Shaping an antibody interface against a Bacillus YopX domain protein

We start with an antibody Fv that sits mostly on the loops of its target, a YopX protein domain-containing protein from Bacillus. The heavy chain (HC) rests against one stretch of loop, while the light chain (LC) spreads over a broader, largely acidic surface. All structures and outcomes here are computed, with nothing measured in the laboratory.

Target: MRDKNGNTVELGNTIRFDEDHFGVGRERTVVTRFDGELGFEAYPNKSKEVIGLKHWQDEFEIVS

Starting design: VH: EVQLQQSGPGLVKPSQTLSLTCAISGDSLSSSGHFLNWIRQSPSRGLEWLGRTFNNDGWTNDYAVSVKSRITINPDTSKNQFSLQLNSVTPEDTAVYYCARIPAPSPDPDEKKRKDVWGQGTMVTVSS VL: QAVVTQPASVSGSPGQSITISCTGTSSDPRILSGISWYQQHPGKAPKLIIYEVDRRASGISYRFSGSKSGNTASLTISGLQAEDEANYYCSSRRKTISFGGGTKVTVL

Modelled complex:
């Protein structure tokens, strides 16, 4: 799993999306899904929905 | 087995409010990991998502921009139902209306929480 | 608001593979990150078959698969069968949800 700059994504990283896709900010913490894939919460502090990062690699970069 | 049963009038006059209700059986309305949606379908516009409500320590609503000024979706946990109100209807609101419980993309491994369930559909005609 | 387009129809013979495209109206591939696919038989409600581009919903045959490349998401039906004759809709998710116009699949 790599970000849009080719840097390796790790559990616990803070990532920033190019756009505010869900209206709750552009930054997310990388978490694991039930299937072991890396993902992010769609709505932090609102929903348990975790979206997989696999198809979003062109849209985010690691910031910490 | 989870089932959704729709009810509400099939004929509404222009400028009035369209009101539909979706009753859930086989699971709690408040069950997490799902979105409770209203979607409509017409020959001219195809499938159109109207909005949703979902529970995550409180109810959150999201509405389509096209109807945001006219739509309200309300959960009613005491009746295990959720409703659609669409104000100030015109003939362009004529469609088959569906309620649907659609799983969130993750995180629940429970297979039945990863299956969508739809109501039977309600044909609503907006006409004088 | 983000919009996706689909061909009006696709046809194939029993046993063949067919592919239905879902193309973003701009060249920005990010519209496709959360694509879902729905199947609808005449007179019935839609049914979710694929979500998150390539994940099958519960109970969906392995004959259905999803992918994306560039500005196009694709639904592929392998081993085409008569019951696959239906309308198929892609749906994008950004701040709101939008459906494509639908593709009628005809089994020849």
């Amino acid at each position: 799993m790599r970000d849009k700059n080719g840097n390796t994504v790790e559990l616990g990283n803070t990532i920033r999306f190019d756009e505010d896709h869900f209206g709750v900010g552009r930054e997310r913490t990388v978490v694991t899904r039930f299937d072991g894939e890396l993902g992010f919460e769609a709505y932090p502090n609102k929903s348990k929905e975790v979206i997989g990062l696999k198809h979003w690699q062109d849209e985010f970069e690691i910031v910490s | 087995e989870v089932q959704l049963q729709q009810s509400g009038p099939g004929l509404v006059k222009p400028s009035q409010t369209l009101s539909l209700t979706c009753a859930i059986s086989g699971d709690s309305l408040s069950s997490s990991g799902h979105f409770l949606n209203w979607i409509r379908q017409s020959p001219s516009r195809g499938l159109e998502w109207l909005g949703r409500t979902f529970n995550n320590d409180g109810w959150t609503n999201d509405y389509a921009v096209s109807v945001k000024s006219r739509i309200t979706i309300n959960p009613d946990t005491s009746k295990n139902q959720f409703s659609l109100q669409l104000n100030s209807v015109t003939p362009e609101d004529t469609a088959v209306y569906y309620c649907a419980r659609i799983p969130a993309p993750s995180p629940d491994p429970d297979e039945k929480k990863r299956k969508d369930v739809w109501g039977q559909g309600t044909m609503v005609t907006v006409s004088s | 608001q983000a919009v996706v387009t689909q061909p009006a129809s696709v046809s194939g013979s029993p046993g063949q593979s067919i592919t239905i495209s879902c193309t973003g109206t701009s060249s920005d591939p990010r519209i496709l990150s959360g694509i879902s696919w729905y199947q609808q038989h005449p007179g019935k409600a839609p049914k979710l078959i694929i979500y998150e581009v390539d994940r099958r919903a519960s109970g969906i045959s392995y004959r259905f698969s999803g992918s994306k490349s560039g500005n196009t998401a694709s639904l592929t039906i392998s081993g085409l069968q008569a019951e696959d004759e239906a309308n198929y809709y892609c749906s994008s998710r950004r701040k709101t949800i939008s459906f494509g116009g639908g593709t009628k699949v005809t089994v020849l």

Numbering runs sequentially along each chain, and residues without an HC or LC label belong to the target. The heavy chain gathers around Y43, K46, S47 and E49. LC R30 and LC R94 reach the acidic group of D18, E19 and E59, while CDR-L2 meets H55 and a mixture of charges.

We begin with HC S106E and LC V53N together. The CDR-H3 serine grazes F34, K48 and V50, and the CDR-L2 valine rests on H55. The pair comes out behind in the prediction. No reliable pose emerges, so contacts cannot tell us why.

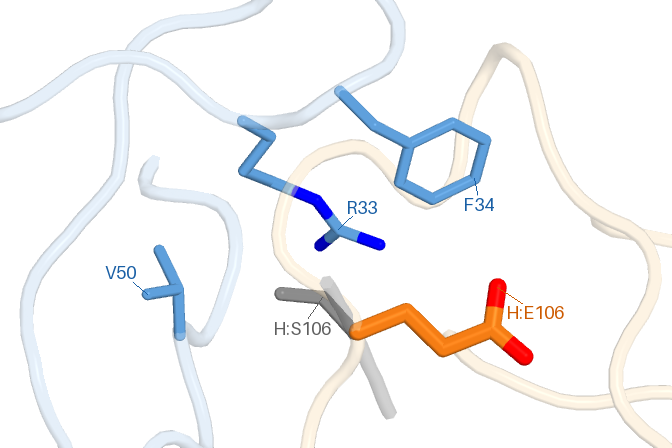
HC S106E, overlaid on the parent's pose near R33, F34 and V50, with the old side chain gray, the new one orange and target residues blue. Each close-up shows one of several predicted models, with close polar atoms joined by dashes; the discussion ignores those that don't recur across predictions.

Next, HC F35D replaces a CDR-H1 phenylalanine lying against E49. The modelled interface improves greatly, and this becomes the parent, the design we build on. The aspartate hydrogen-bonds to Y43, while HC F54 gains contact with V24 and LC E52 with I51. A small acceptor for the tyrosine's hydroxyl probably suits this polar spot better than a bulky ring.

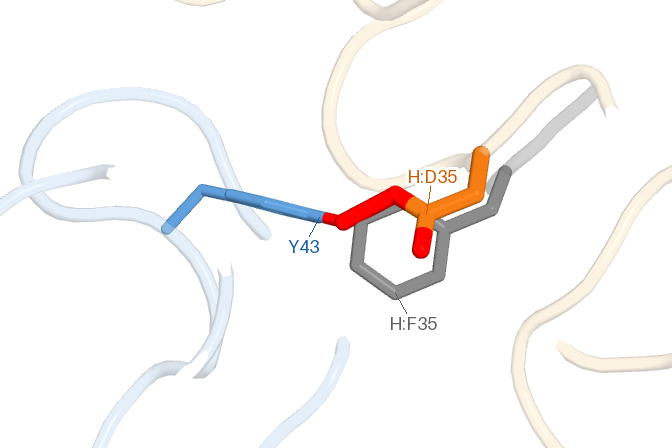
HC F35D beside Y43, with the old binder overlaid on the new pose.

Now we combine LC R30P and LC R55E. The first arginine, in CDR-L1, pairs with D18 and touches D58 and E59. The second, in CDR-L2, bridges to D35 and E37 beside R33. Predicted affinity is lower. Proline makes no lasting contact and glutamate only brushes R33, so the lost salt bridges are a likely cause, though we cannot divide the blame.

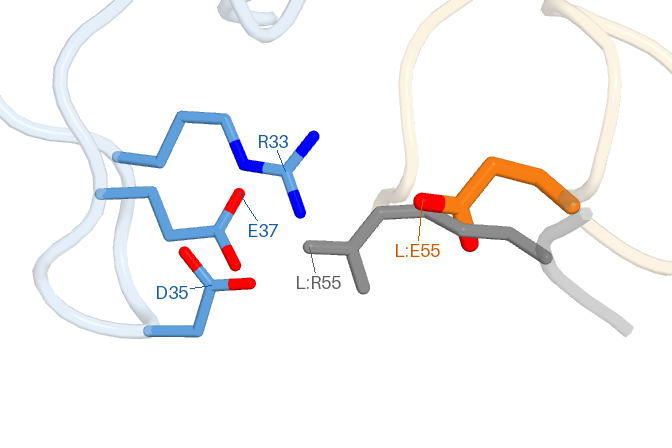
LC R55E with R33, D35 and E37.

HC P105G replaces a CDR-H3 proline that has no stable contact in the parent. The predicted effect is neutral, and we keep proline. The glycine backbone hydrogen-bonds to E49, but LC R93 loses its salt bridge to that residue, perhaps cancelling the gain.

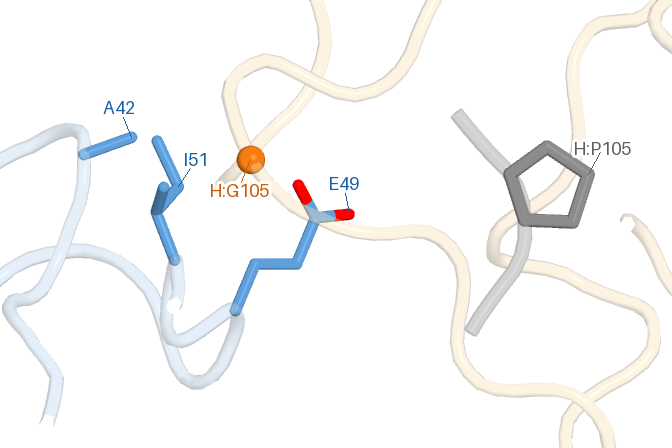
HC P105G near A42, E49 and I51, with the old binder overlaid on the new pose.

Further along that loop, HC P107R changes a proline that skims F34. Predicted affinity holds level, and the parent stays. Arginine reaches V31 and pairs with E41, but the pose shifts and the bond from HC D35 to Y43 disappears, apparently an even trade.

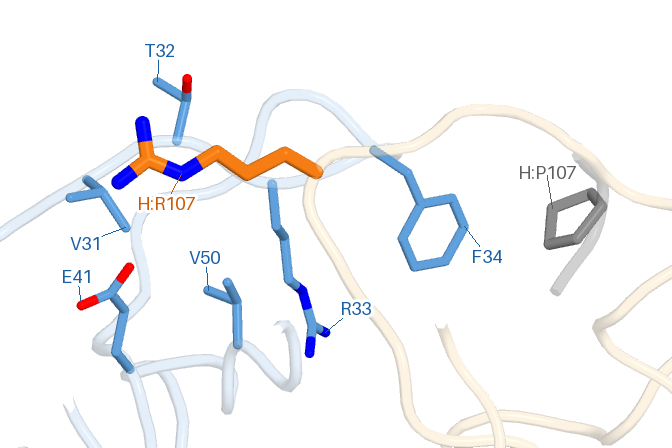
HC P107R near V31, F34 and E41, with the old binder overlaid on the new pose.

The next step joins HC G33R with LC S33R. The CDR-H1 glycine lightly touches S47 and E49. The CDR-L1 serine lies against W56 and hydrogen-bonds to E59 and the H55 backbone. The modelled interface deteriorates sharply. HC R33 meets K48, and LC R33 forms salt bridges with D58 and E59. However, the pose moves, breaking the links from HC D35 to Y43 and LC R30 to D18. The added bulk may displace contacts worth more than those it creates.

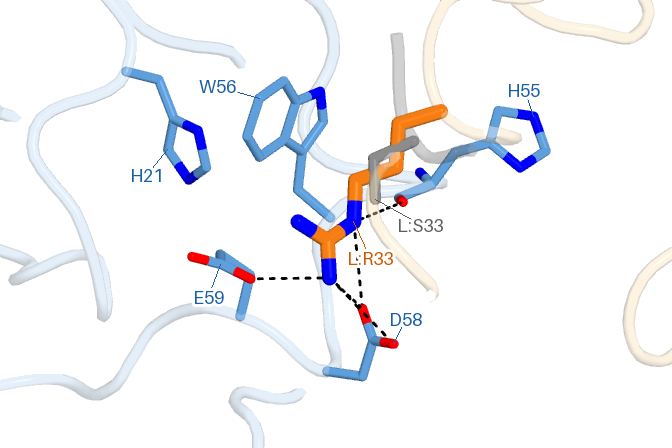
LC S33R among H55, W56, D58 and E59.

We then pair HC P105G with LC G34F. The proline has no settled partner, and the CDR-L1 glycine just reaches W56. This pair comes out ahead in the prediction, and both substitutions enter the parent. Phenylalanine nestles against I51 and W56, while the backbones of HC G105 and HC S106 bond to E49 and V50, respectively. Since HC P105G alone was neutral, the ring covering a hydrophobic patch is the likelier source of the gain, possibly with the glycine's help.

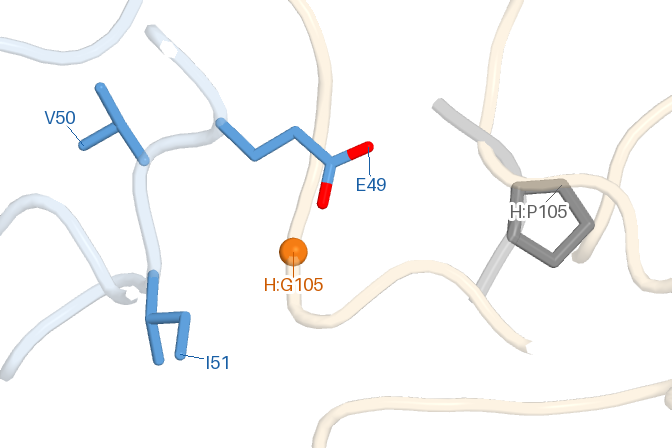
HC P105G near E49, V50 and I51, with the old binder overlaid on the new pose.

LC S33Y revisits the serine that contacts H55, W56 and E59. The prediction hardly moves, so serine stays. Tyrosine leans on W56 and E59, and its larger surface may compensate for the lost hydrogen bonds.

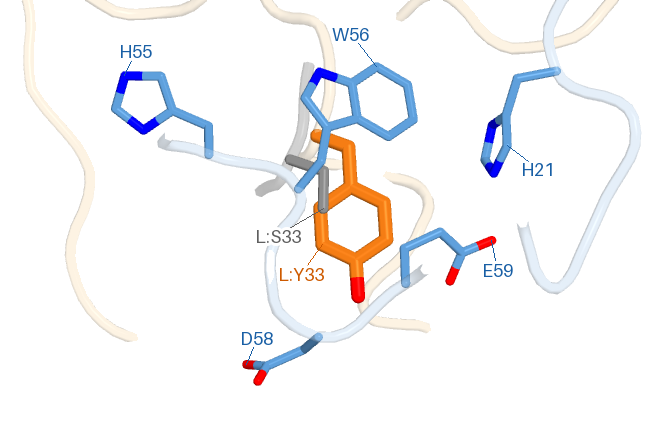
LC S33Y with H55, W56 and E59.

In CDR-L2, LC E52V replaces a glutamate that touches I51 and hydrogen-bonds to the G52 backbone. This is expected to hurt badly. Valine makes only glancing contact with I51, H55 and W56, and the backbone bond between HC S106 and V50 also goes. Valine presumably lacks both the reach and the hydrogen-bond acceptor this site needs.

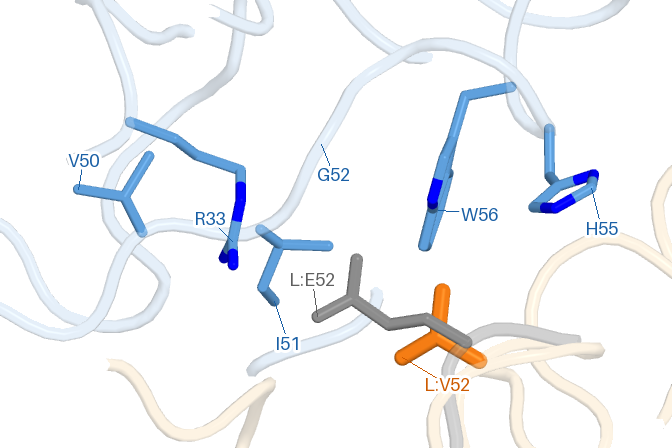
LC E52V near I51, G52, H55 and W56.

In CDR-L3, LC R93L changes an arginine that lies against F22 and bonds to the H21 backbone. Predicted affinity is about the same, and we retain the parent. Leucine still covers F22, suggesting that nonpolar contact is much of this position's job.

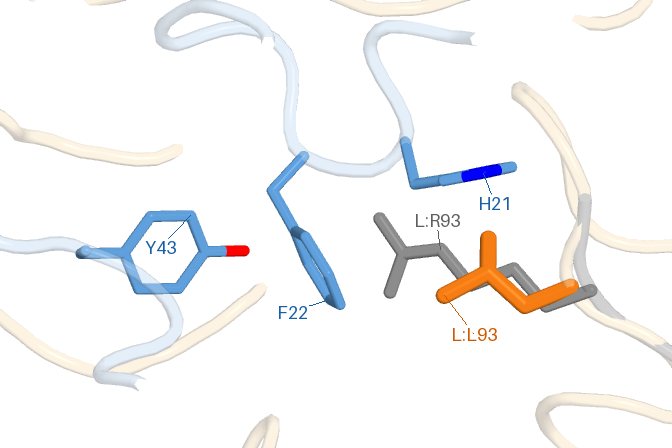
LC R93L with H21, F22 and Y43.

HC N55Y replaces a CDR-H2 asparagine that grazes K46. The predicted effect is negligible, and asparagine remains. The ring finds no consistent partner, which probably explains the indifference.

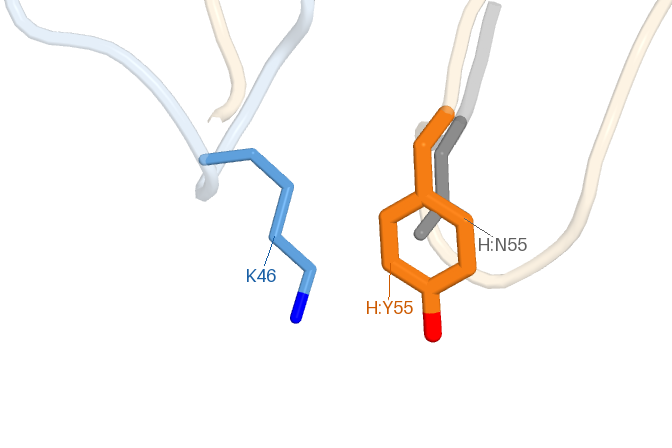
HC N55Y near K46.

LC R55V removes the arginine that pairs with D35 and E37 close to the positive R33 and K54. It draws level in the prediction and is not adopted. Valine touches F34, and LC E52 gains a salt bridge to R33. These contacts, with less repulsion, may offset the lost charge pairs.

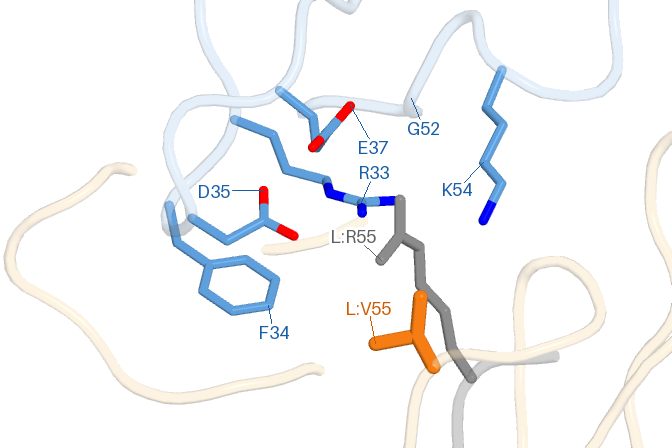
LC R55V among R33, F34, D35, E37 and K54.

Nearby, LC V53P swaps the valine resting on H55. The predicted effect is negative. Proline still touches H55, but the framework residue LC K68 no longer packs there. Proline may constrain the loop unfavorably, although the contacts give no clear explanation.

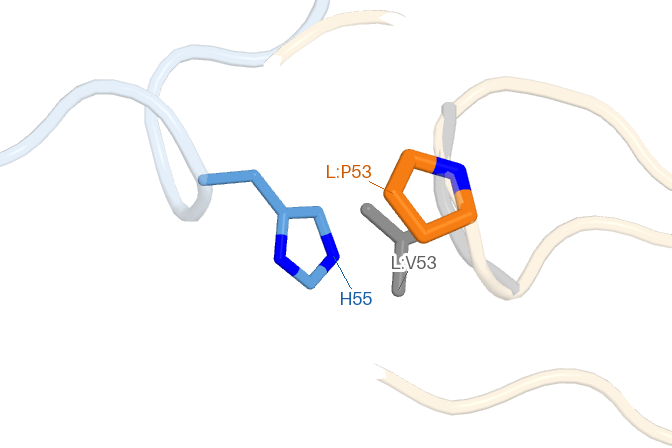
LC V53P beside H55.

HC D108E lengthens a CDR-H3 aspartate that only brushes F34. The modelled interface is essentially unchanged, and the parent stands. Glutamate touches F34 just as faintly, so the extra reach seems to buy nothing.

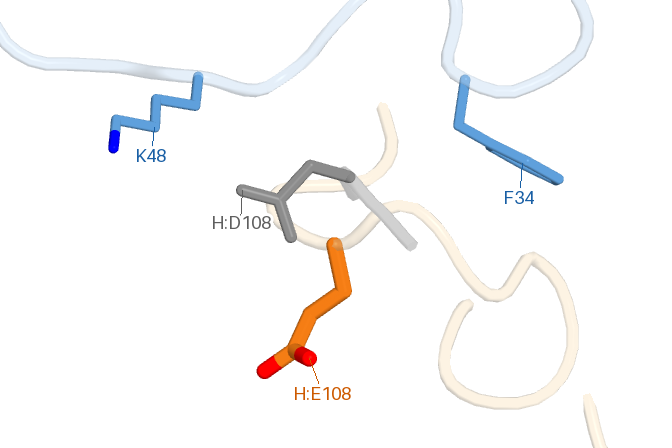
HC D108E near F34 and K48.

Now consider HC D35S with HC G105D. The aspartate bonds to Y43, and the glycine backbone to E49. Predicted affinity is much lower. Serine loses the Y43 bond, while the new aspartate presses a negative charge against E49. Either could be costly, and this step does not separate them.

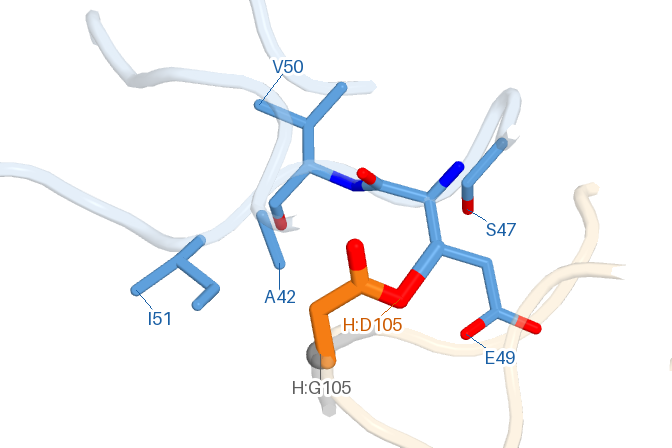
HC G105D with S47, E49 and V50.

HC N56Y enlarges a CDR-H2 asparagine already touching V24, Y43 and K46. The substitution is expected to help and joins the parent. Tyrosine keeps those neighbors, adds contact with P44 and hydrogen-bonds to its backbone. The likely advantage is that both ring and hydroxyl find partners.

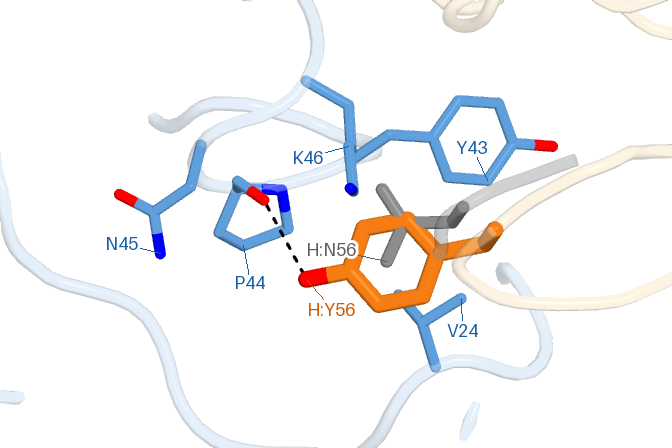
HC N56Y among V24, Y43, P44 and K46.

HC D110S changes a CDR-H3 aspartate with no persistent target contact. Predicted affinity stays level, so we keep aspartate. Serine finds no partner either, presumably because it lies too far away.

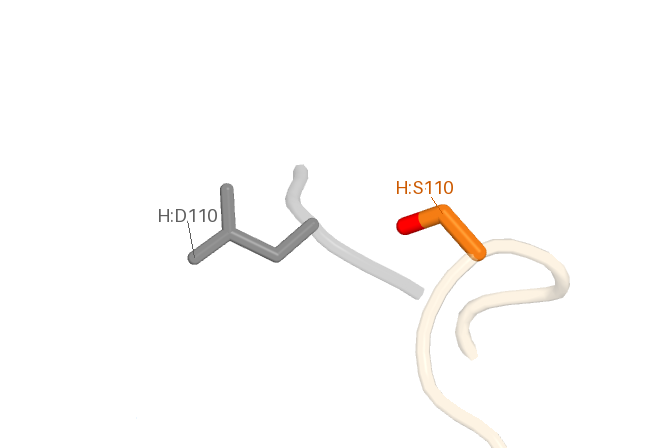
HC D110S, with the old binder overlaid on the new pose and no target residue close enough to draw.

The best design overall carries HC F35D, HC N56Y, HC P105G and LC G34F. It comes out far ahead of the start in the prediction, and its interface is modelled with confidence.

Final design: VH: EVQLQQSGPGLVKPSQTLSLTCAISGDSLSSSGHDLNWIRQSPSRGLEWLGRTFNYDGWTNDYAVSVKSRITINPDTSKNQFSLQLNSVTPEDTAVYYCARIPAGSPDPDEKKRKDVWGQGTMVTVSS VL: QAVVTQPASVSGSPGQSITISCTGTSSDPRILSFISWYQQHPGKAPKLIIYEVDRRASGISYRFSGSKSGNTASLTISGLQAEDEANYYCSSRRKTISFGGGTKVTVL

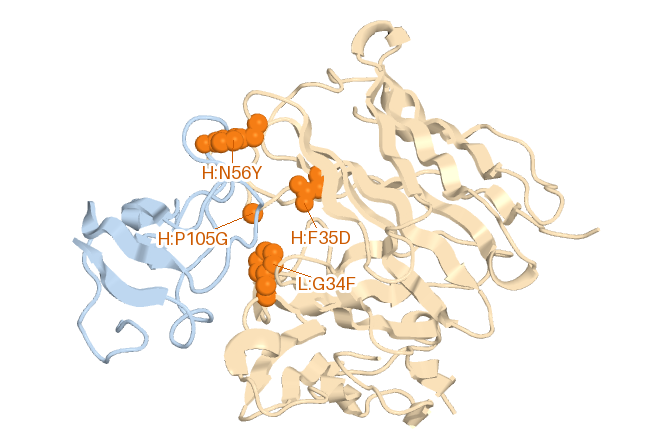
The final complex, with the target pale blue, the binder pale orange and side chains that differ from the start as orange spheres.

So what does this target want? On the heavy chain, the predictions favor a small hydrogen-bond acceptor facing Y43, as HC D35 provides, and aromatic rings around V24 and Y43, supplied by HC F54 and HC Y56. On the light chain, they favor a hydrophobic ring at LC 34 against I51 and W56, tested only alongside HC G105, and a glutamate at LC 52 that reaches the G52 backbone. The arginines LC R30 and LC R94 complement the acidic patch, while LC 55 and LC 93 tolerate the nonpolar replacements tried.

The predictions argue against valine at LC 52 and proline at LC 53. With less certainty, because those substitutions came in pairs, they also discourage an acid at HC 105 beside E49, removing LC R30 and LC R55 together, and adding bulky arginines at HC 33 and LC 33, where new salt bridges come at the price of established contacts.